Interviewer: The starting design is a 63-residue minibinder: SEEERYKRIKKKAEELFKKNPDLKEAFYKAPNSVDLYLELYKAIDKDDIEAIKKVAEKLKAKQ

Its target is 8-oxo-dGTP diphosphatase from Bacillales: MTNANEIKVAVKGIILFEGKLLIVQRDHDDEIGGGTWECVGGEVEFGEALEAALVREIKEEVGIDATVLNVLYATTFKAFATRQVVILAYLCRAVDGKIVLSKEHIAYHWSTKEEARLLLAPEIISDFEKNHVFSLKEWH

How does it sit?

Designer: Every structure and binding outcome here is computed rather than measured. The binder's first and third helices gather around target L118, and the third also covers target W37, H109 and L119. The second helix reaches target H28.

Interviewer: Binder Y28 hydrogen-bonds through its backbone to target H28. Would Y28L bind less well than the starting design?

Designer: No, about as well, by prediction. Leucine keeps that bond, which needs no particular side chain, and rests against H28. The start remains our template, the best design so far.

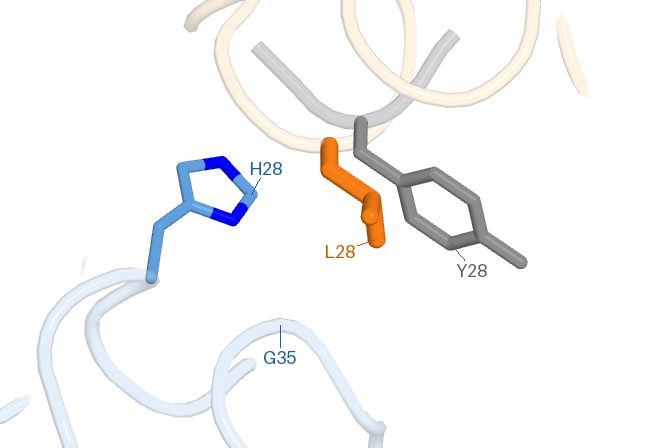
Y28L near target H28 and G35, with the old side chain gray, the new one orange and target residues blue. These views use one predicted model apiece and draw its polar contacts as dashes; a bond that most other predictions lack is treated as absent in the text.

Interviewer: Binder V34, in the third helix, nestles against target W37, H109 and L119. Should I worry about V34F?

Designer: Yes, binding is predicted to worsen. No reliable pose emerges, perhaps because the ring is too large for that space.

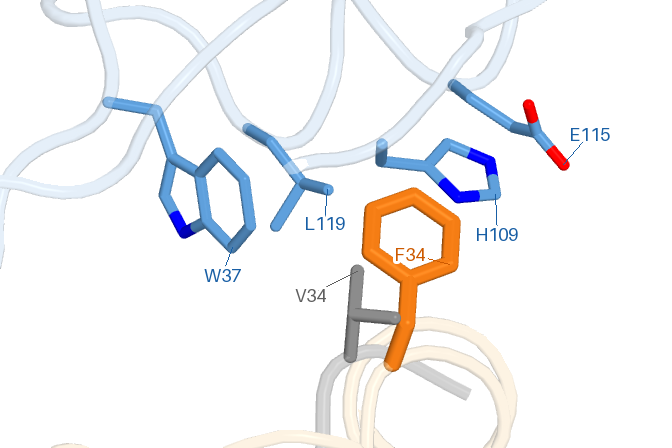
V34F with target W37, H109, E115 and L119.

Interviewer: In the first helix, binder K10 touches target L118 and hydrogen-bonds to its backbone. Does K10D weaken or strengthen binding?

Designer: It weakens predicted binding, leaving the pose uncertain. Aspartate is shorter and cannot donate a hydrogen bond to a backbone carbonyl, which may explain it.

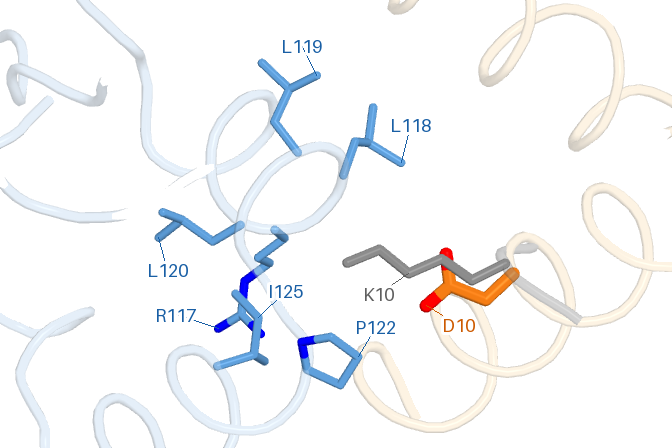
K10D with target R117, L118, L119 and L120.

Interviewer: Binder K29, in the second helix, only grazes target H28. Would K29S bind less well than the template?

Designer: No, it is predicted to bind better. Serine settles against H28, probably because a short side chain fits more closely. This candidate becomes the template.

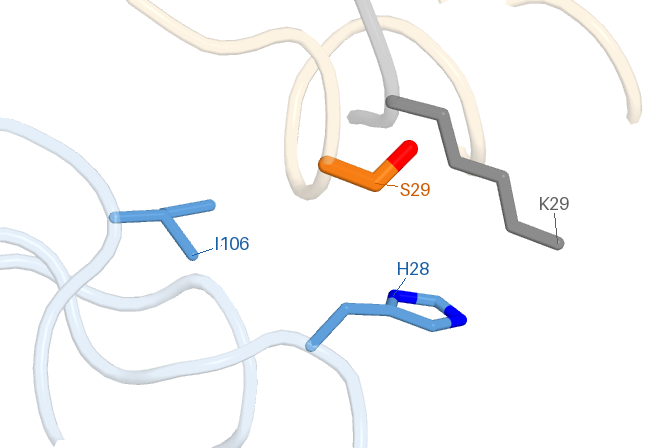
K29S with target H28 and I106.

Interviewer: Binder loop residue P31 brushes target I106. Might P31I wreck binding?

Designer: It is expected to hurt. Isoleucine finds no lasting contact, and binder S29 leaves target H28. Losing proline's rigidity without a compensating contact may unsettle the loop.

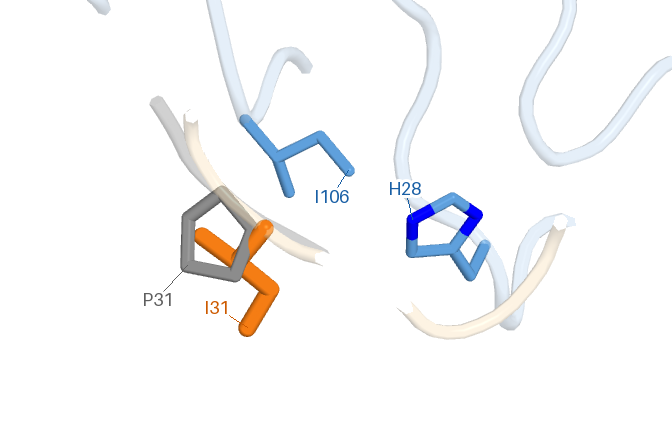
P31I with target H28 and I106.

Interviewer: Next door, binder N32 skims target I106 and A107. Does N32G weaken or strengthen binding?

Designer: Weakens, in the prediction. Glycine makes the same faint contacts, so they don't explain the drop.

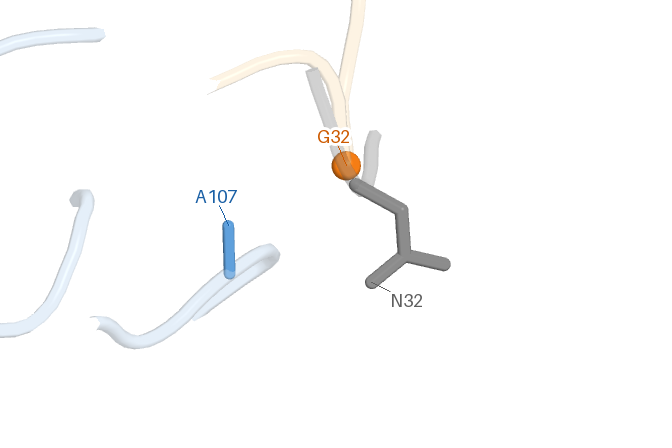
N32G beside target A107.

Interviewer: Binder Y41, in the third helix, lies against target L118. Would Y41S bind less well?

Designer: Yes, predicted binding falls. Serine still meets L118, and binder Y28 gains contact with target H28. But binder S29 loses H28, while binder K10 and Y37 lose hydrogen bonds to target L118 and Q25, respectively. The ring may brace the wider interface.

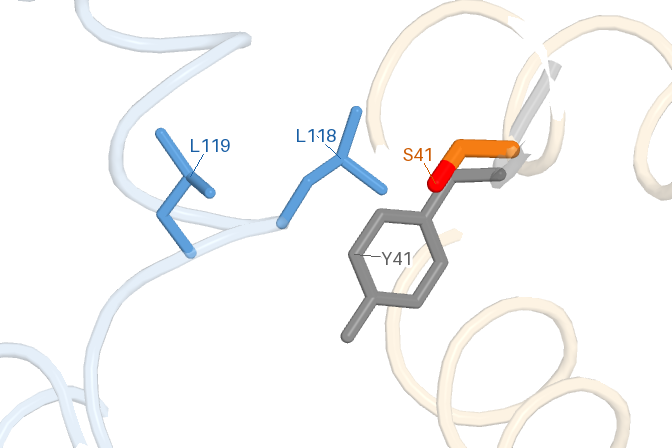
Y41S with target L118 and L119.

Interviewer: Binder R5 grazes target E114, binder E25 has no stable contact, and binder L38 presses on target E115, L118 and L119. Should R5Q+E25Q+L38V, one change per helix, worry me?

Designer: Yes, modelled binding worsens. Binder Q5 has no lasting contact, binder Q25 brushes target H28, and V38 keeps only target L118. Binder Y6 also loses target E114. Valine's shorter reach is a plausible cause, but the changes aren't separated.

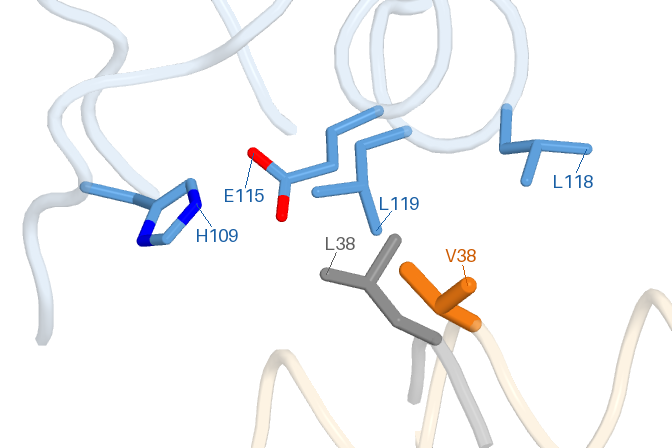
L38V with target H109, E115, L118 and L119.

Interviewer: Binder Y37, in the third helix, touches target Q25, W37 and L119, hydrogen-bonding to Q25. Does Y37Q weaken or strengthen binding?

Designer: It greatly strengthens predicted binding. Glutamine trades those contacts for a hydrogen bond to target W37, suggesting that a slim polar side chain suits this spot. This is the new template.

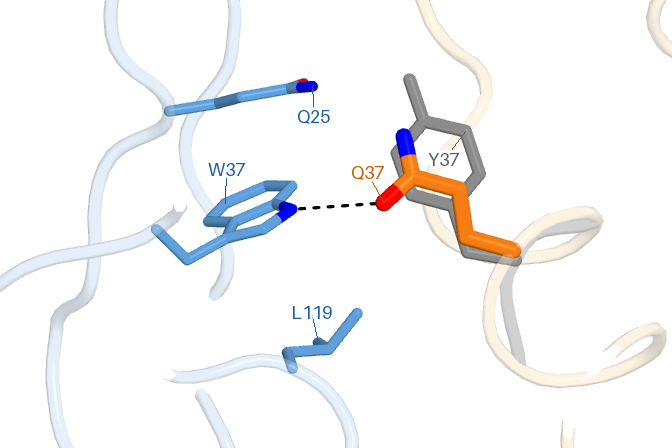
Y37Q with target Q25, W37 and L119.

Interviewer: Binder V34 still meets target W37, H109 and L119, while binder I44, in the same helix, and terminal Q63 have no steady partners. Would V34A+I44V+Q63L bind less well?

Designer: No, the prediction improves, and the template takes all three. A34 keeps target W37 and H109, while V44 and L63 stay unengaged. Hydrogen bonds appear from binder K10 to target R117's backbone, from binder Q37 to target Q25, and between the backbones of binder N32 and target I106. Alanine may allow closer seating, though no single change can take the credit.

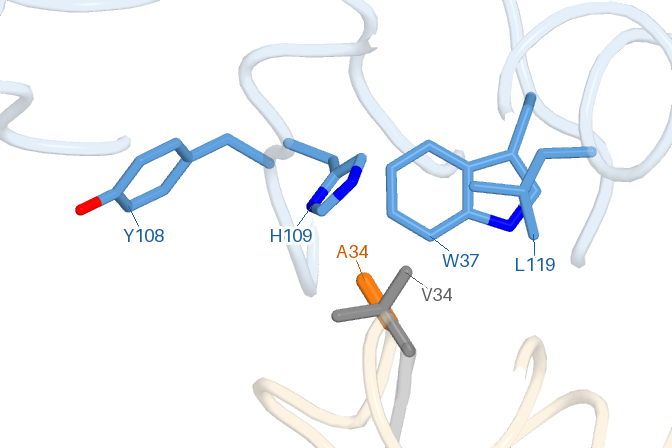
V34A with target W37, Y108, H109 and L119.

Interviewer: With binder N32 now bonded to target I106, I'm worried about N32E. Should I be?

Designer: Yes, binding is predicted to decline. The backbone bond survives, so the contacts leave the reason open.

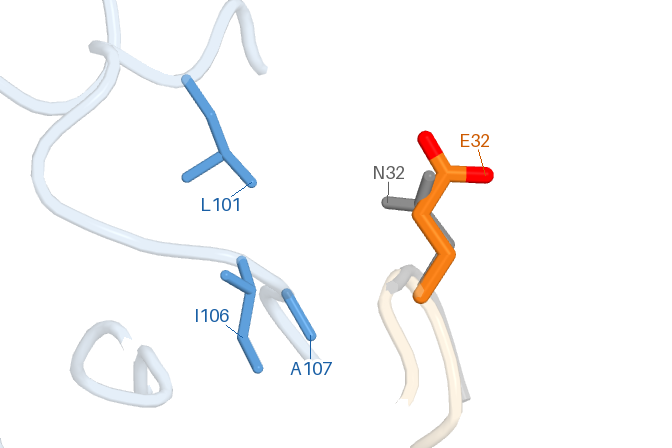
N32E with target L101, I106 and A107.

Interviewer: Binder loop residue S33 scarcely reaches target A107. Which way does S33Y move binding?

Designer: Sharply down, by prediction. Tyrosine only grazes target Q25. Binder P31 gains target I106 and binder Q37 gains target L119, but binder N32 loses its backbone bond. Binder Y28 also loses its contact with target G35 and its backbone bond to target Q25. The bulk probably displaces the loop.

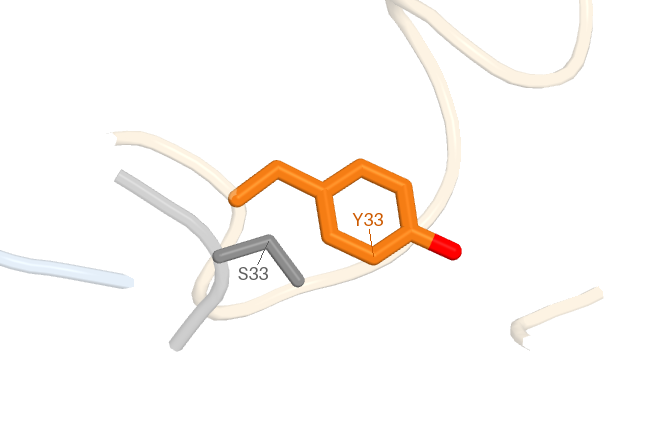
S33Y, with no target residue close enough to be drawn.

Interviewer: Binder Q37 hydrogen-bonds to target Q25 and W37 and leans on the latter. Would Q37V bind less well?

Designer: Yes, far less well, as modelled. Valine touches only target L119, and its side chain cannot hydrogen-bond, which is the likely cost.

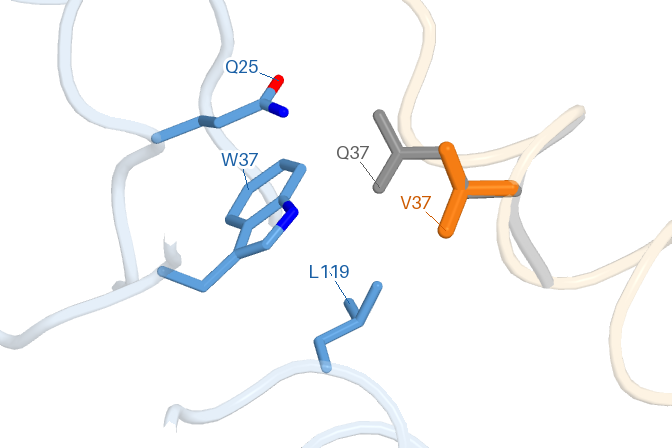
Q37V with target Q25, W37 and L119.

Interviewer: Back to binder N32 and its backbone bond to target I106. Could N32W wreck binding?

Designer: Yes, the predicted loss is large. Tryptophan merely skims target Q25 and A107. The backbone bond goes, binder Y28 and Q37 lose their bonds to target Q25, and binder S29 leaves target H28. The loop seemingly cannot seat such a large ring.

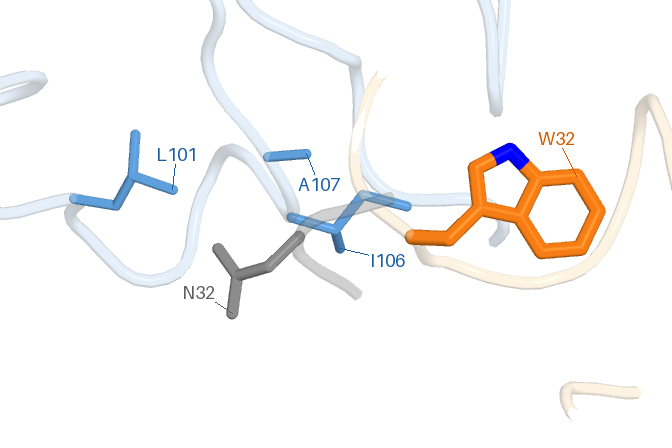
N32W with target L101, I106 and A107.

Interviewer: Binder L38 now sits among target H109, E115, L118 and L119. Does L38F weaken or strengthen binding?

Designer: It severely weakens computed binding. The ring meets target E114, E115 and L118. Binder Q37 gains target L119 but loses its bond to target Q25 and its packing against target W37, and binder N32 loses its backbone bond. Binder K42 forms a salt bridge with target E114, while binder D35 nears the like-charged target E115. The ring probably pushes the helix out of place.

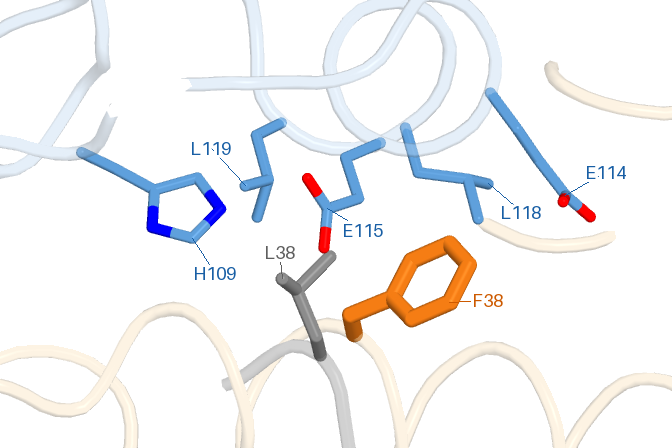
L38F with target H109, E114, E115, L118 and L119.

Interviewer: Binder P31 still just brushes target I106. Would P31R bind less well?

Designer: No, predicted binding holds steady, and the template stays. Arginine lies along I106 and hydrogen-bonds to target H105's backbone, perhaps offsetting the loss of proline.

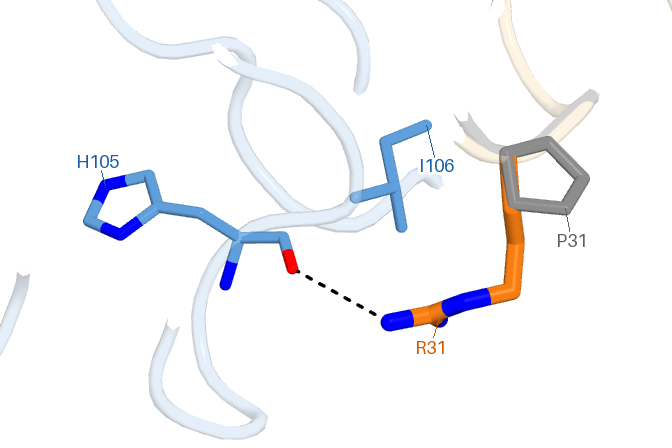
P31R with target H105 and I106.

Interviewer: Given binder Q37's bonds to target Q25 and W37, should I worry about Q37I?

Designer: Yes, binding is expected to be far worse. Isoleucine touches target W37 and L119 but makes neither bond, and binder Y28 loses its bond to target Q25. Hydrophobic contact apparently cannot replace glutamine's amide.

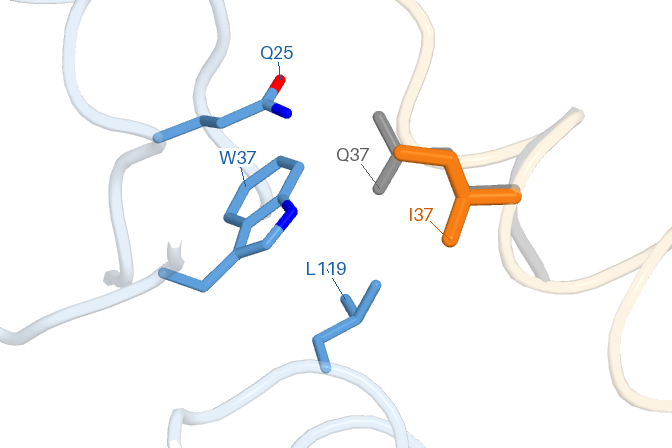
Q37I with target Q25, W37 and L119.

Interviewer: Binder L38 contacts target H109, E115, L118 and L119. Does L38E weaken or strengthen binding?

Designer: It drastically weakens predicted binding, and no dependable pose results. A negative charge is probably unwelcome beside two leucines and a glutamate.

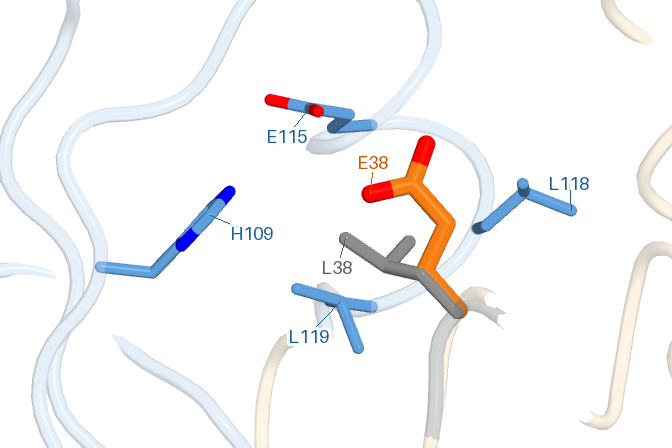
L38E laid onto the template's pose, with target H109, E115, L118 and L119.

Interviewer: Which candidate is best overall?

Designer: K29S+V34A+Y37Q+I44V+Q63L, predicted to bind far better than the start, with a confidently modelled interface: SEEERYKRIKKKAEELFKKNPDLKEAFYSAPNSADLQLELYKAVDKDDIEAIKKVAEKLKAKL

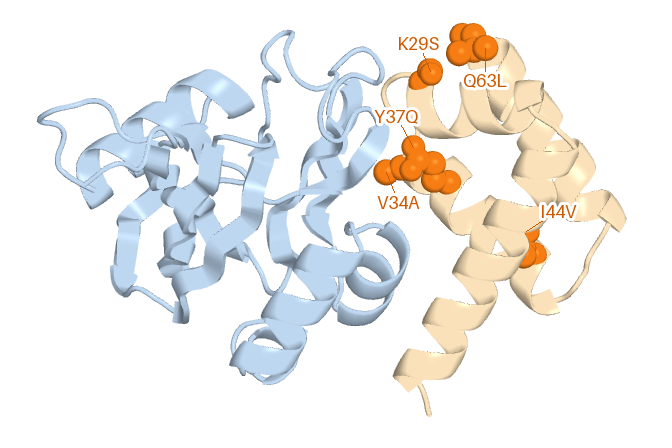
The final complex, with the target pale blue, the binder pale orange and side chains that differ from the start as orange spheres.

Interviewer: So what does this target want from a binder?

Designer: The predictions favor surrounding target L118 with binder Y6, I9, K10, L38 and Y41, with the lysine also bonding to the target's backbone. On the binder, they favor leucine at 38, a small residue at 34 against target W37 and H109, and glutamine at 37 to bond with target Q25 and W37. Serine suits 29, and asparagine suits 32, whose backbone pairs with target I106.

They disfavor bulky rings at binder positions 32, 33, 34 and 38, acids at 10, 32 and 38, and branched hydrophobic residues at 37, along with isoleucine at 31, glycine at 32 and serine at 41.